Mutations in a nanobody modelled against a bacterial toxin

Target, a bacterial toxin: MRNKRIEFNTEKNDWLKKERGISFEEVIRAIESEAGLLDDVQHSLHKHQHVFVINMRGYAYNVPYVEDEEKIFLKTAYPSRKAKKIYKLK

Starting nanobody, numbered sequentially along the chain: DVQLVESGGGLVQPGGSLRLSCAASGRSFSKRDMGWFRQAPGKAREFVVAILEDGQTFDAVSLEGRFTISRDNAKNTVYLQINSLRPEDTAVYYCASSEEDGDDDPFAPEAYAYWGQGTLVTVSS

Computed backbone of the complex, before any changes:
Amino acid sequence: MRNKRIEFNTEKNDWLKKERGISFEEVIRAIESEAGLLDDVQHSLHKHQHVFVINMRGYAYNVPYVEDEEKIFLKTAYPSRKAKKIYKLK
Amino acid sequence: DVQLVESGGGLVQPGGSLRLSCAASGRSFSKRDMGWFRQAPGKAREFVVAILEDGQTFDAVSLEGRFTISRDNAKNTVYLQINSLRPEDTAVYYCASSEEDGDDDPFAPEAYAYWGQGTLVTVSS
């Protein structure tokens, strides 16, 4: 994972910044930090996708992604109340 | 099994303020995420603000903090405080509620199972 490029759609990133005040740059920093990456699980609905669970600004976020041999591609990011409880964030 | 009724819409002047209310019927209000969306004529429905059952709030950054959500679990009511009203805020405002213990993307309309009929806010020039 740490040896692979992390990529994303730049239009989606612009949208996340504009609408949600988050960015994939911030998400990547959380994924790559020891304290920020909470889990890495299979997506419950899209079984060929995985989900990073991250701590960002004291709240839990789900980050769906897909992966091939060379790269990880981030699809989106959204807050998760369930993950906040599971990982005991306050 | 949830019904939502918005009130408080009306005609306001630019720069004014308005408080919308959303009365929820049904059980388990305190276990639901609540949101406000709006729809201007000819436009898609737009996320405004949400308050999760744990009290955490999320707002559309493009609205520049002018929209504040709060909830009163004792009254089964959600409020939307709108400040510094602009003509582009003219829209029908909808209250929305998740299922009990829902955990979806609170910015997305798909996270919300129940919707009110809407209340019209008109900002006159």

All structures and binding outcomes described here were predicted by computation, and none was measured.

The first design, p.Asp105Thr in CDR3, scored far below the starting nanobody, which remained the parent. Asp105 had formed a salt bridge with target Arg20 and rested against target Tyr78. With threonine, the complex could not be modelled reliably. A neutral hydroxyl cannot replace a carboxylate as the charge partner of arginine, which may explain the loss.

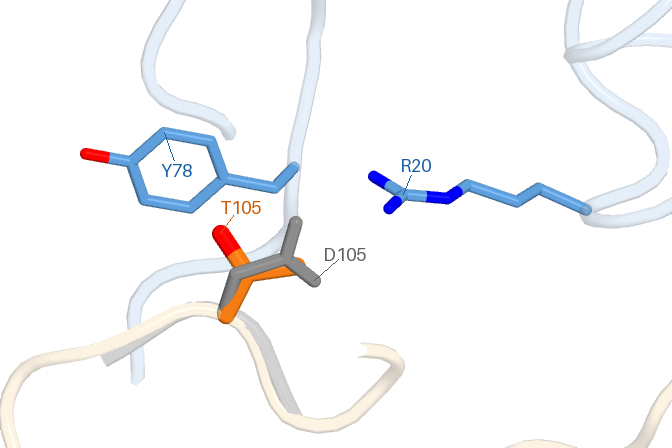
The p.Asp105Thr variant laid onto the parent's pose near target Arg20 and Tyr78, with the old side chain gray, the new one orange and target residues blue. Dashes in these pictures mark polar contacts in a single prediction; the text goes by what most predictions agree on, which may be fewer bonds.

The CDR3 mutation p.Phe107Tyr gave a better predicted binder and became the parent. Both rings lay against target Arg20 and Pro79. Tyrosine preserved the aromatic face while adding a hydroxyl that may suit the polar surroundings of an arginine, but no new contact accounted for the gain.

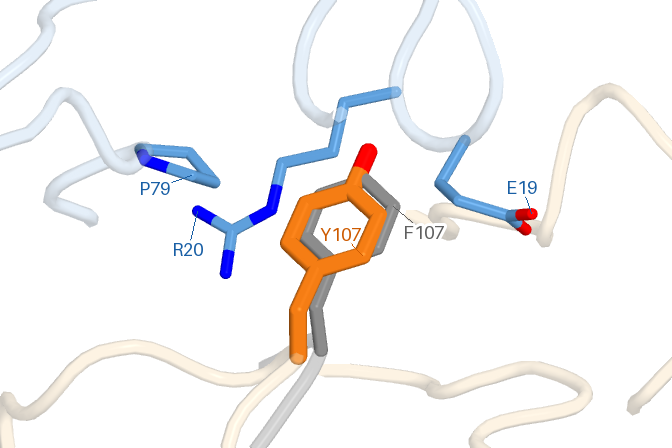
Close-up of p.Phe107Tyr with target Glu19, Arg20 and Pro79.

With p.Asp54Phe in CDR2, predicted affinity fell, and the parent was kept. Asp54 had hydrogen-bonded to target Tyr59 and leaned on target Arg81, whereas phenylalanine lay against target Lys84 and Lys85. Binder Glu53 lost its packing with Arg81, although binder Asp103 gained a hydrogen bond to target Asn62. The ring was probably a poor exchange for an acidic hydrogen-bond acceptor beside so many basic residues.

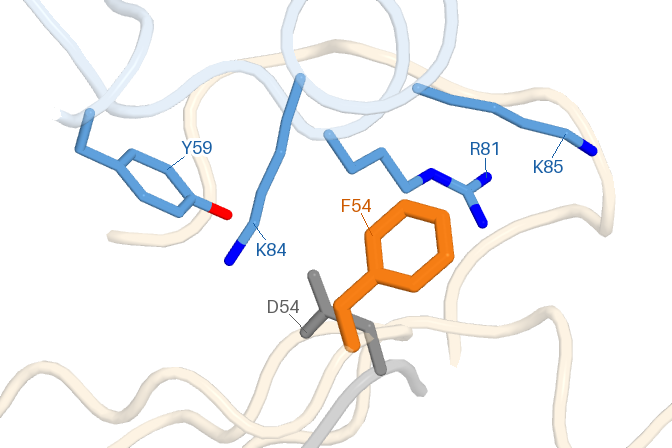
Close-up of p.Asp54Phe with target Tyr59, Arg81, Lys84 and Lys85.

The mutation p.Asp105Tyr was strongly disfavored by the calculation and was dropped. No dependable binding arrangement emerged. Tyrosine might in principle stack with target Arg20 or Tyr78, but like threonine it lacked the charge behind the parent's salt bridge.

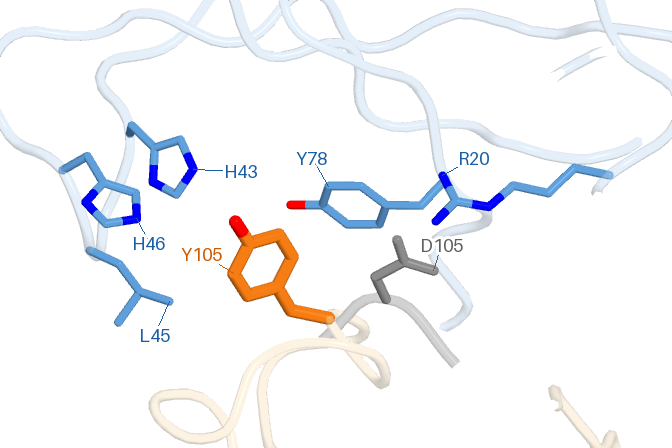
Close-up of p.Asp105Tyr with target Arg20, His43, Leu45, His46 and Tyr78.

Leucine at the same position, p.Asp105Leu, produced a much poorer predicted binder and was not retained. Its placement on the target was again uncertain. Because leucine is close to aspartate in size and branching, the result suggested that charge pairing with target Arg20 mattered more than filling the space beside target Tyr78.

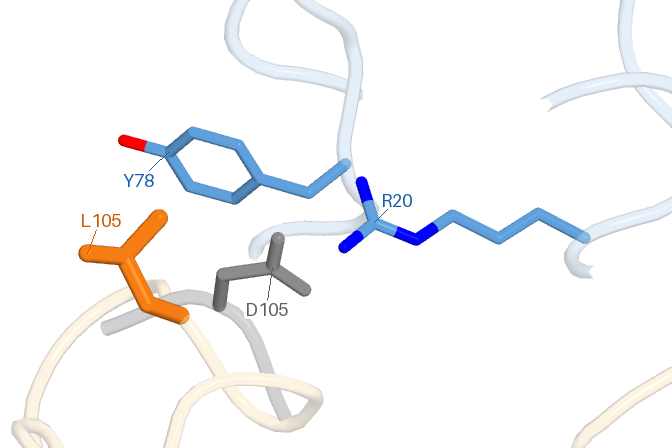
Close-up of p.Asp105Leu with target Arg20 and Tyr78.

For p.Asp101Gln in CDR3, predicted affinity was essentially unchanged, and the parent stood. Aspartate and glutamine each only grazed target Arg81, so this charge apparently contributed little despite the nearby arginine.

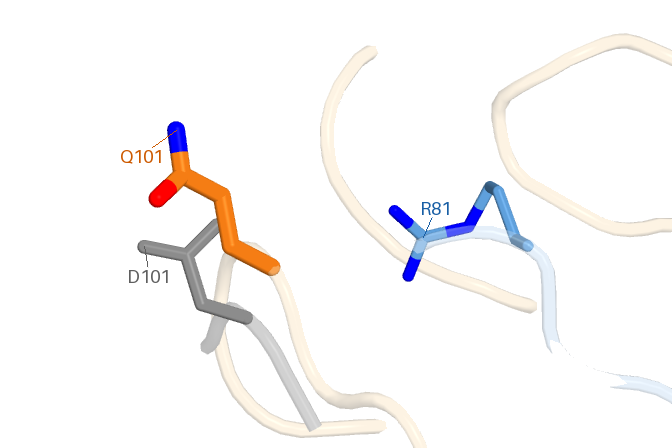
Close-up of p.Asp101Gln with target Arg81.

The charge reversal p.Asp104Arg, also in CDR3, was computed to be favorable and joined Tyr107 in the new parent. Asp104 had made only glancing contact with target Tyr78, and arginine brushed both Tyr78 and Pro79. These marginal contacts did not explain the improvement. One possibility is that arginine eased repulsion within the nanobody's strongly acidic loop.

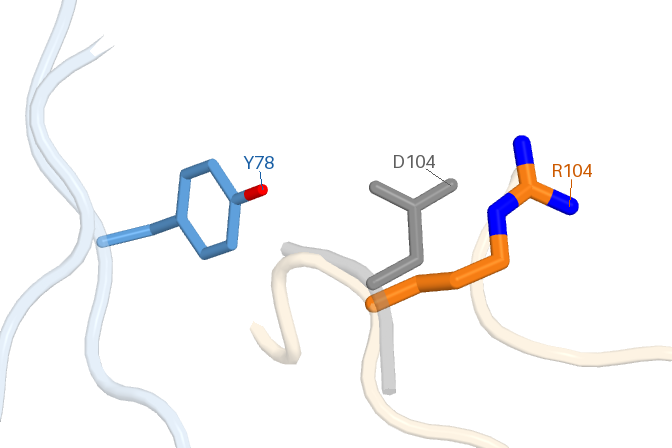
Close-up of p.Asp104Arg with target Tyr78.

The design carrying p.Asp59Thr in CDR2 scored about level with the parent and was set aside. Asp59 had skimmed target Glu19, and threonine made no persistent contact. In the framework, binder Val61 gained packing with target Lys18, while binder Ser62 lost a hydrogen bond to Glu19. Removing an acid near another acid thus brought no evident benefit.

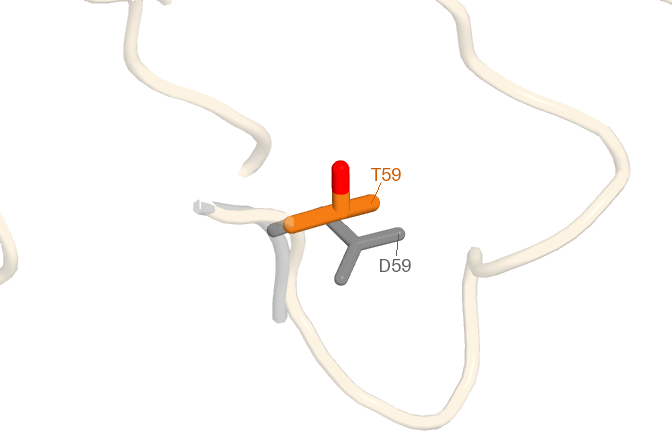
Close-up of p.Asp59Thr, with no target residue near enough to be drawn.

Predicted affinity fell sharply with p.Asp54Trp, leaving the parent in place. In this parent, Asp54 made a salt bridge with target Lys84 in addition to its contacts with target Tyr59 and Arg81. Tryptophan, like phenylalanine, instead lay against target Lys84 and Lys85. Binder Glu53 lost its salt bridge to Lys85, and binder Asp103 lost a hydrogen bond to the backbone of target Lys82. New contacts from binder Lys31, Asp103 and Pro106 apparently could not make up for the missing polar interactions.

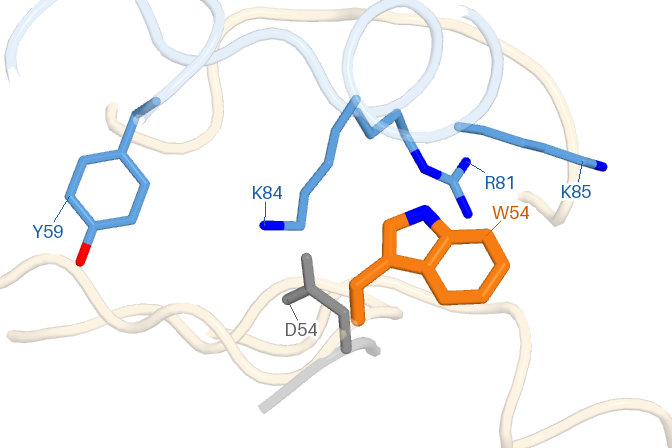
Close-up of p.Asp54Trp with target Tyr59, Arg81, Lys84 and Lys85.

The conservative mutation p.Asp101Glu was computed to be roughly neutral and was not adopted. Asp101 now took part in a backbone hydrogen bond with target Lys82, whereas the longer glutamate merely approached target Arg81. That bond appeared dispensable.

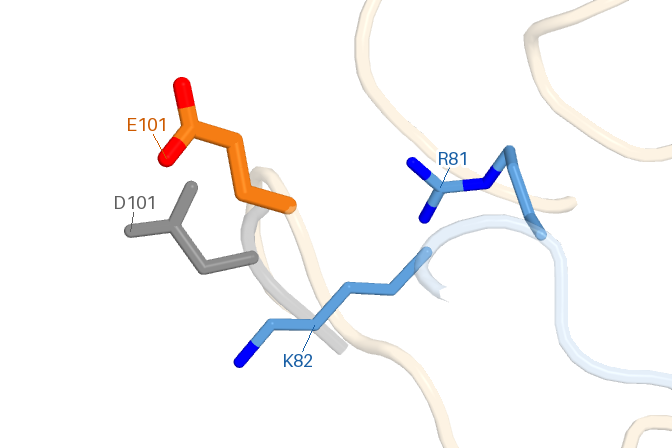
Close-up of p.Asp101Glu with target Arg81 and Lys82.

Introduced into the parent containing Arg104, p.Asp101Gln scored about the same as that parent, which was retained. The backbone hydrogen bond with target Lys82 gave way to faint contacts with target Arg81 and Lys82. Neither charge nor a little extra length seemed important at this position.

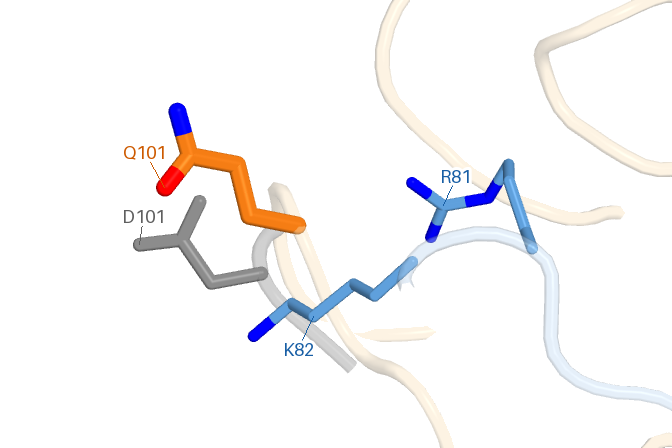
Close-up of p.Asp101Gln with target Arg81 and Lys82.

The calculation neither favored nor disfavored p.Gly102Trp in CDR3, and glycine was kept. The backbone hydrogen bond with target Arg81 survived, and the indole added no contact. The position probably tolerated bulk because the side chain lay clear of the target.

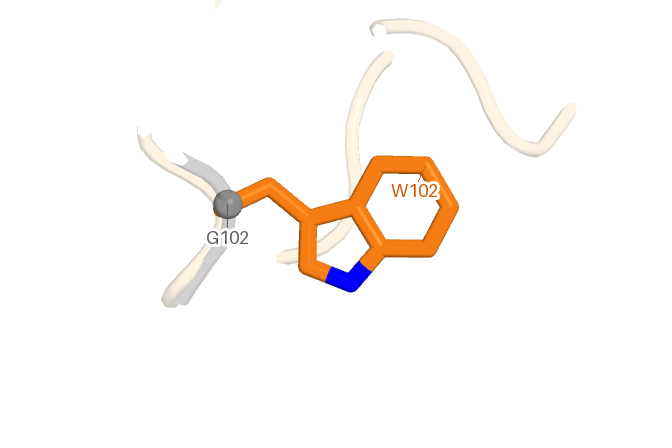
Close-up of p.Gly102Trp, with no target residue near enough to be drawn.

With p.Asp33Phe in CDR1, predicted affinity rose, and the mutation was carried forward alongside Arg104 and Tyr107. Asp33 had formed a salt bridge with target Arg81, while phenylalanine had no lasting contact with the target. Binder Glu53 also lost its salt bridges to target Arg81 and Lys85, and binder Gly102 lost its backbone hydrogen bond. However, binder Asp54 gained a salt bridge to Arg81 and packing with target Tyr59, and binder Pro106 settled against target Tyr78. The benefit may therefore have been indirect, arising from a rearrangement around Arg81.

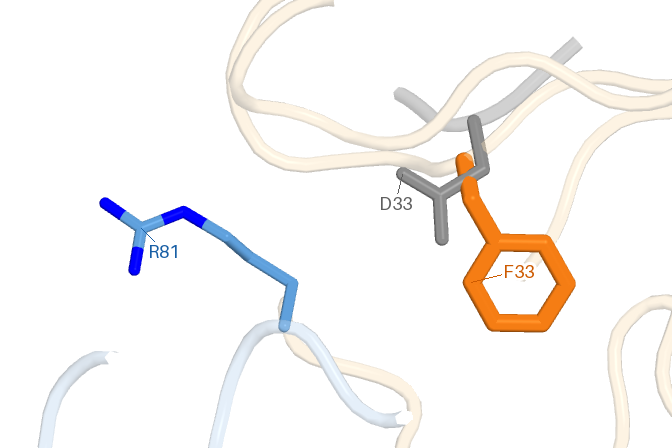
Close-up of p.Asp33Phe with target Arg81.

The design with p.Asp54Ser scored far below this parent and was discarded. Asp54 had engaged target Tyr59 through hydrogen bonding and packing, and target Arg81 and Lys84 through salt bridges. Serine maintained none of these. Binder Lys31, Phe33 and Glu53 gained contacts with Arg81, but binder Leu52 parted from Tyr59 and binder Pro106 from target Tyr78. Since a small polar residue was disfavored along with the aromatics, loss of the carboxylate was a likelier common cause than crowding.

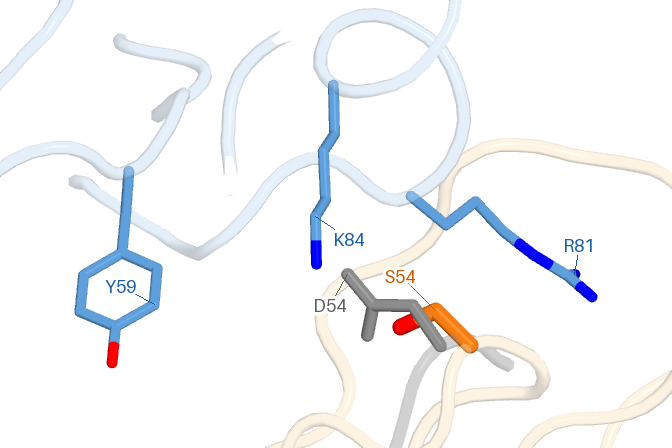
Close-up of p.Asp54Ser with target Tyr59, Arg81 and Lys84.

In CDR3, p.Asp103Tyr was computed to be highly unfavorable and was not kept. Asp103 had hydrogen-bonded to target Asn62 and Ser80 while lying against target Lys82. Tyrosine touched Asn62 and Lys82 but formed no such bonds. This polar site seemed to suit a compact acceptor better than a large ring.

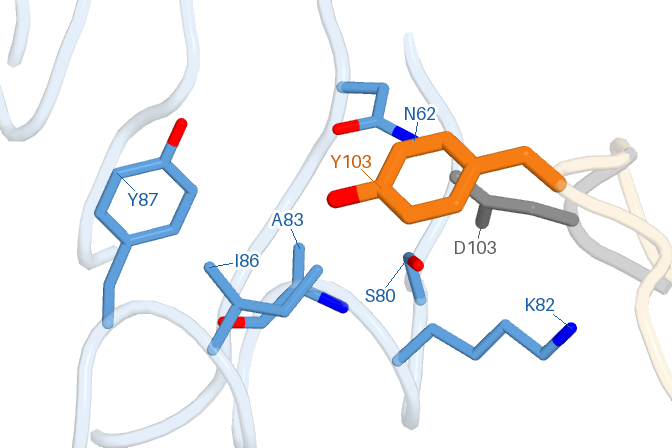
Close-up of p.Asp103Tyr with target Asn62, Ser80, Lys82, Ala83, Ile86 and Tyr87.

Predicted affinity held steady with p.Phe33Tyr, so the parent continued with phenylalanine. Neither ring engaged the target consistently, in keeping with an indirect role that was indifferent to the added hydroxyl.

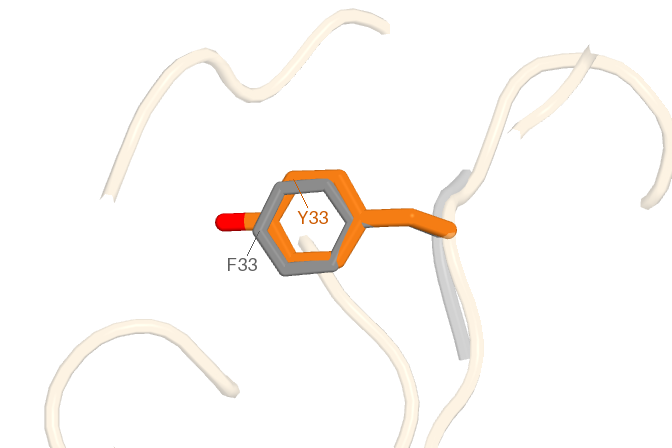
Close-up of p.Phe33Tyr, with no target residue near enough to be drawn.

The CDR2 mutation p.Leu52Phe yielded a comparable predicted binder and did not replace the parent. Leucine had nestled against target Tyr59 and Arg81, and phenylalanine extended this contact to target Pro79. Binder Lys31, Phe33 and Glu53 gained interactions with Arg81, while binder Asp54 lost its packing and salt bridge there. These gains and losses may have cancelled.

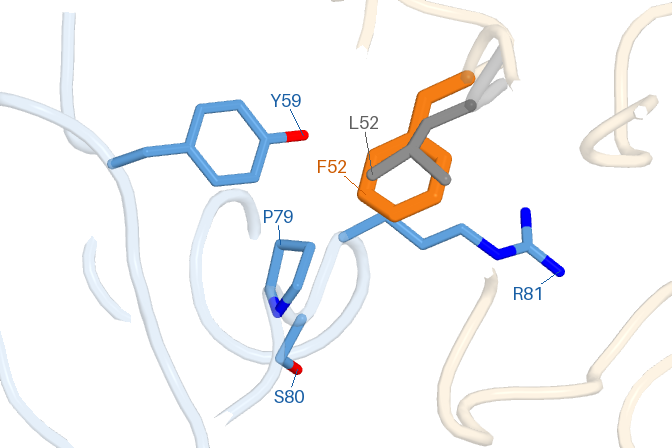
Close-up of p.Leu52Phe with target Tyr59, Pro79, Ser80 and Arg81.

The mutation p.Asp54Gly was disfavored by the calculation, and aspartate stayed. Glycine retained only a slight contact with target Arg81, giving up the salt bridges and the hydrogen bond to target Tyr59. This again pointed to the carboxylate, although the contacts did not explain why glycine and phenylalanine cost less than serine and tryptophan.

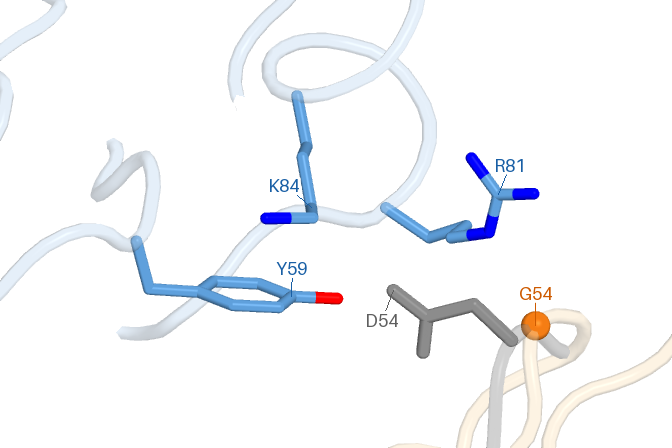
Close-up of p.Asp54Gly with target Tyr59, Arg81 and Lys84.

The best design combined p.Asp33Phe, p.Asp104Arg and p.Phe107Tyr. It was a far better predicted binder than the starting nanobody, and its interface was modelled with confidence.

Final nanobody: DVQLVESGGGLVQPGGSLRLSCAASGRSFSKRFMGWFRQAPGKAREFVVAILEDGQTFDAVSLEGRFTISRDNAKNTVYLQINSLRPEDTAVYYCASSEEDGDRDPYAPEAYAYWGQGTLVTVSS

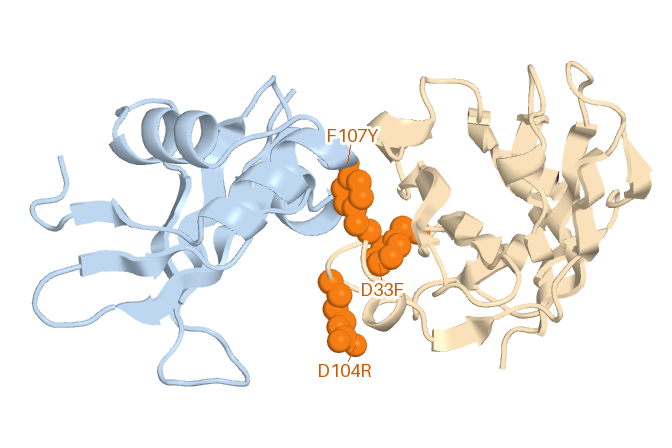
The whole final complex, with the target pale blue, the binder pale orange and the side chains that differ from the start shown as orange spheres.

Overall, the predictions favored precisely placed acids against this largely basic surface. Binder Asp54 paired with target Arg81 and Lys84 and hydrogen-bonded to Tyr59, binder Asp103 hydrogen-bonded to target Asn62 and Ser80, and binder Asp105 paired with target Arg20. Every replacement tested at these positions lowered predicted affinity, which argues against both small neutral residues and bulky rings there.

Around these acids, the models favored an aromatic residue at binder position 107, preferably tyrosine, against target Arg20 and Pro79, and accepted leucine or phenylalanine at position 52 against target Tyr59 and Arg81. Binder Glu53, Gln56, Phe58, Val61, Ser62 and Pro106 completed the interface but were not varied. Other acids were expendable: the calculation preferred an aromatic ring at binder position 33 and arginine at 104, and was indifferent to the mutations tried at 59 and 101, as it was to added bulk at 102. The predictions thus favored keeping the aspartates at 54, 103 and 105 and seeking gains in the residues around them.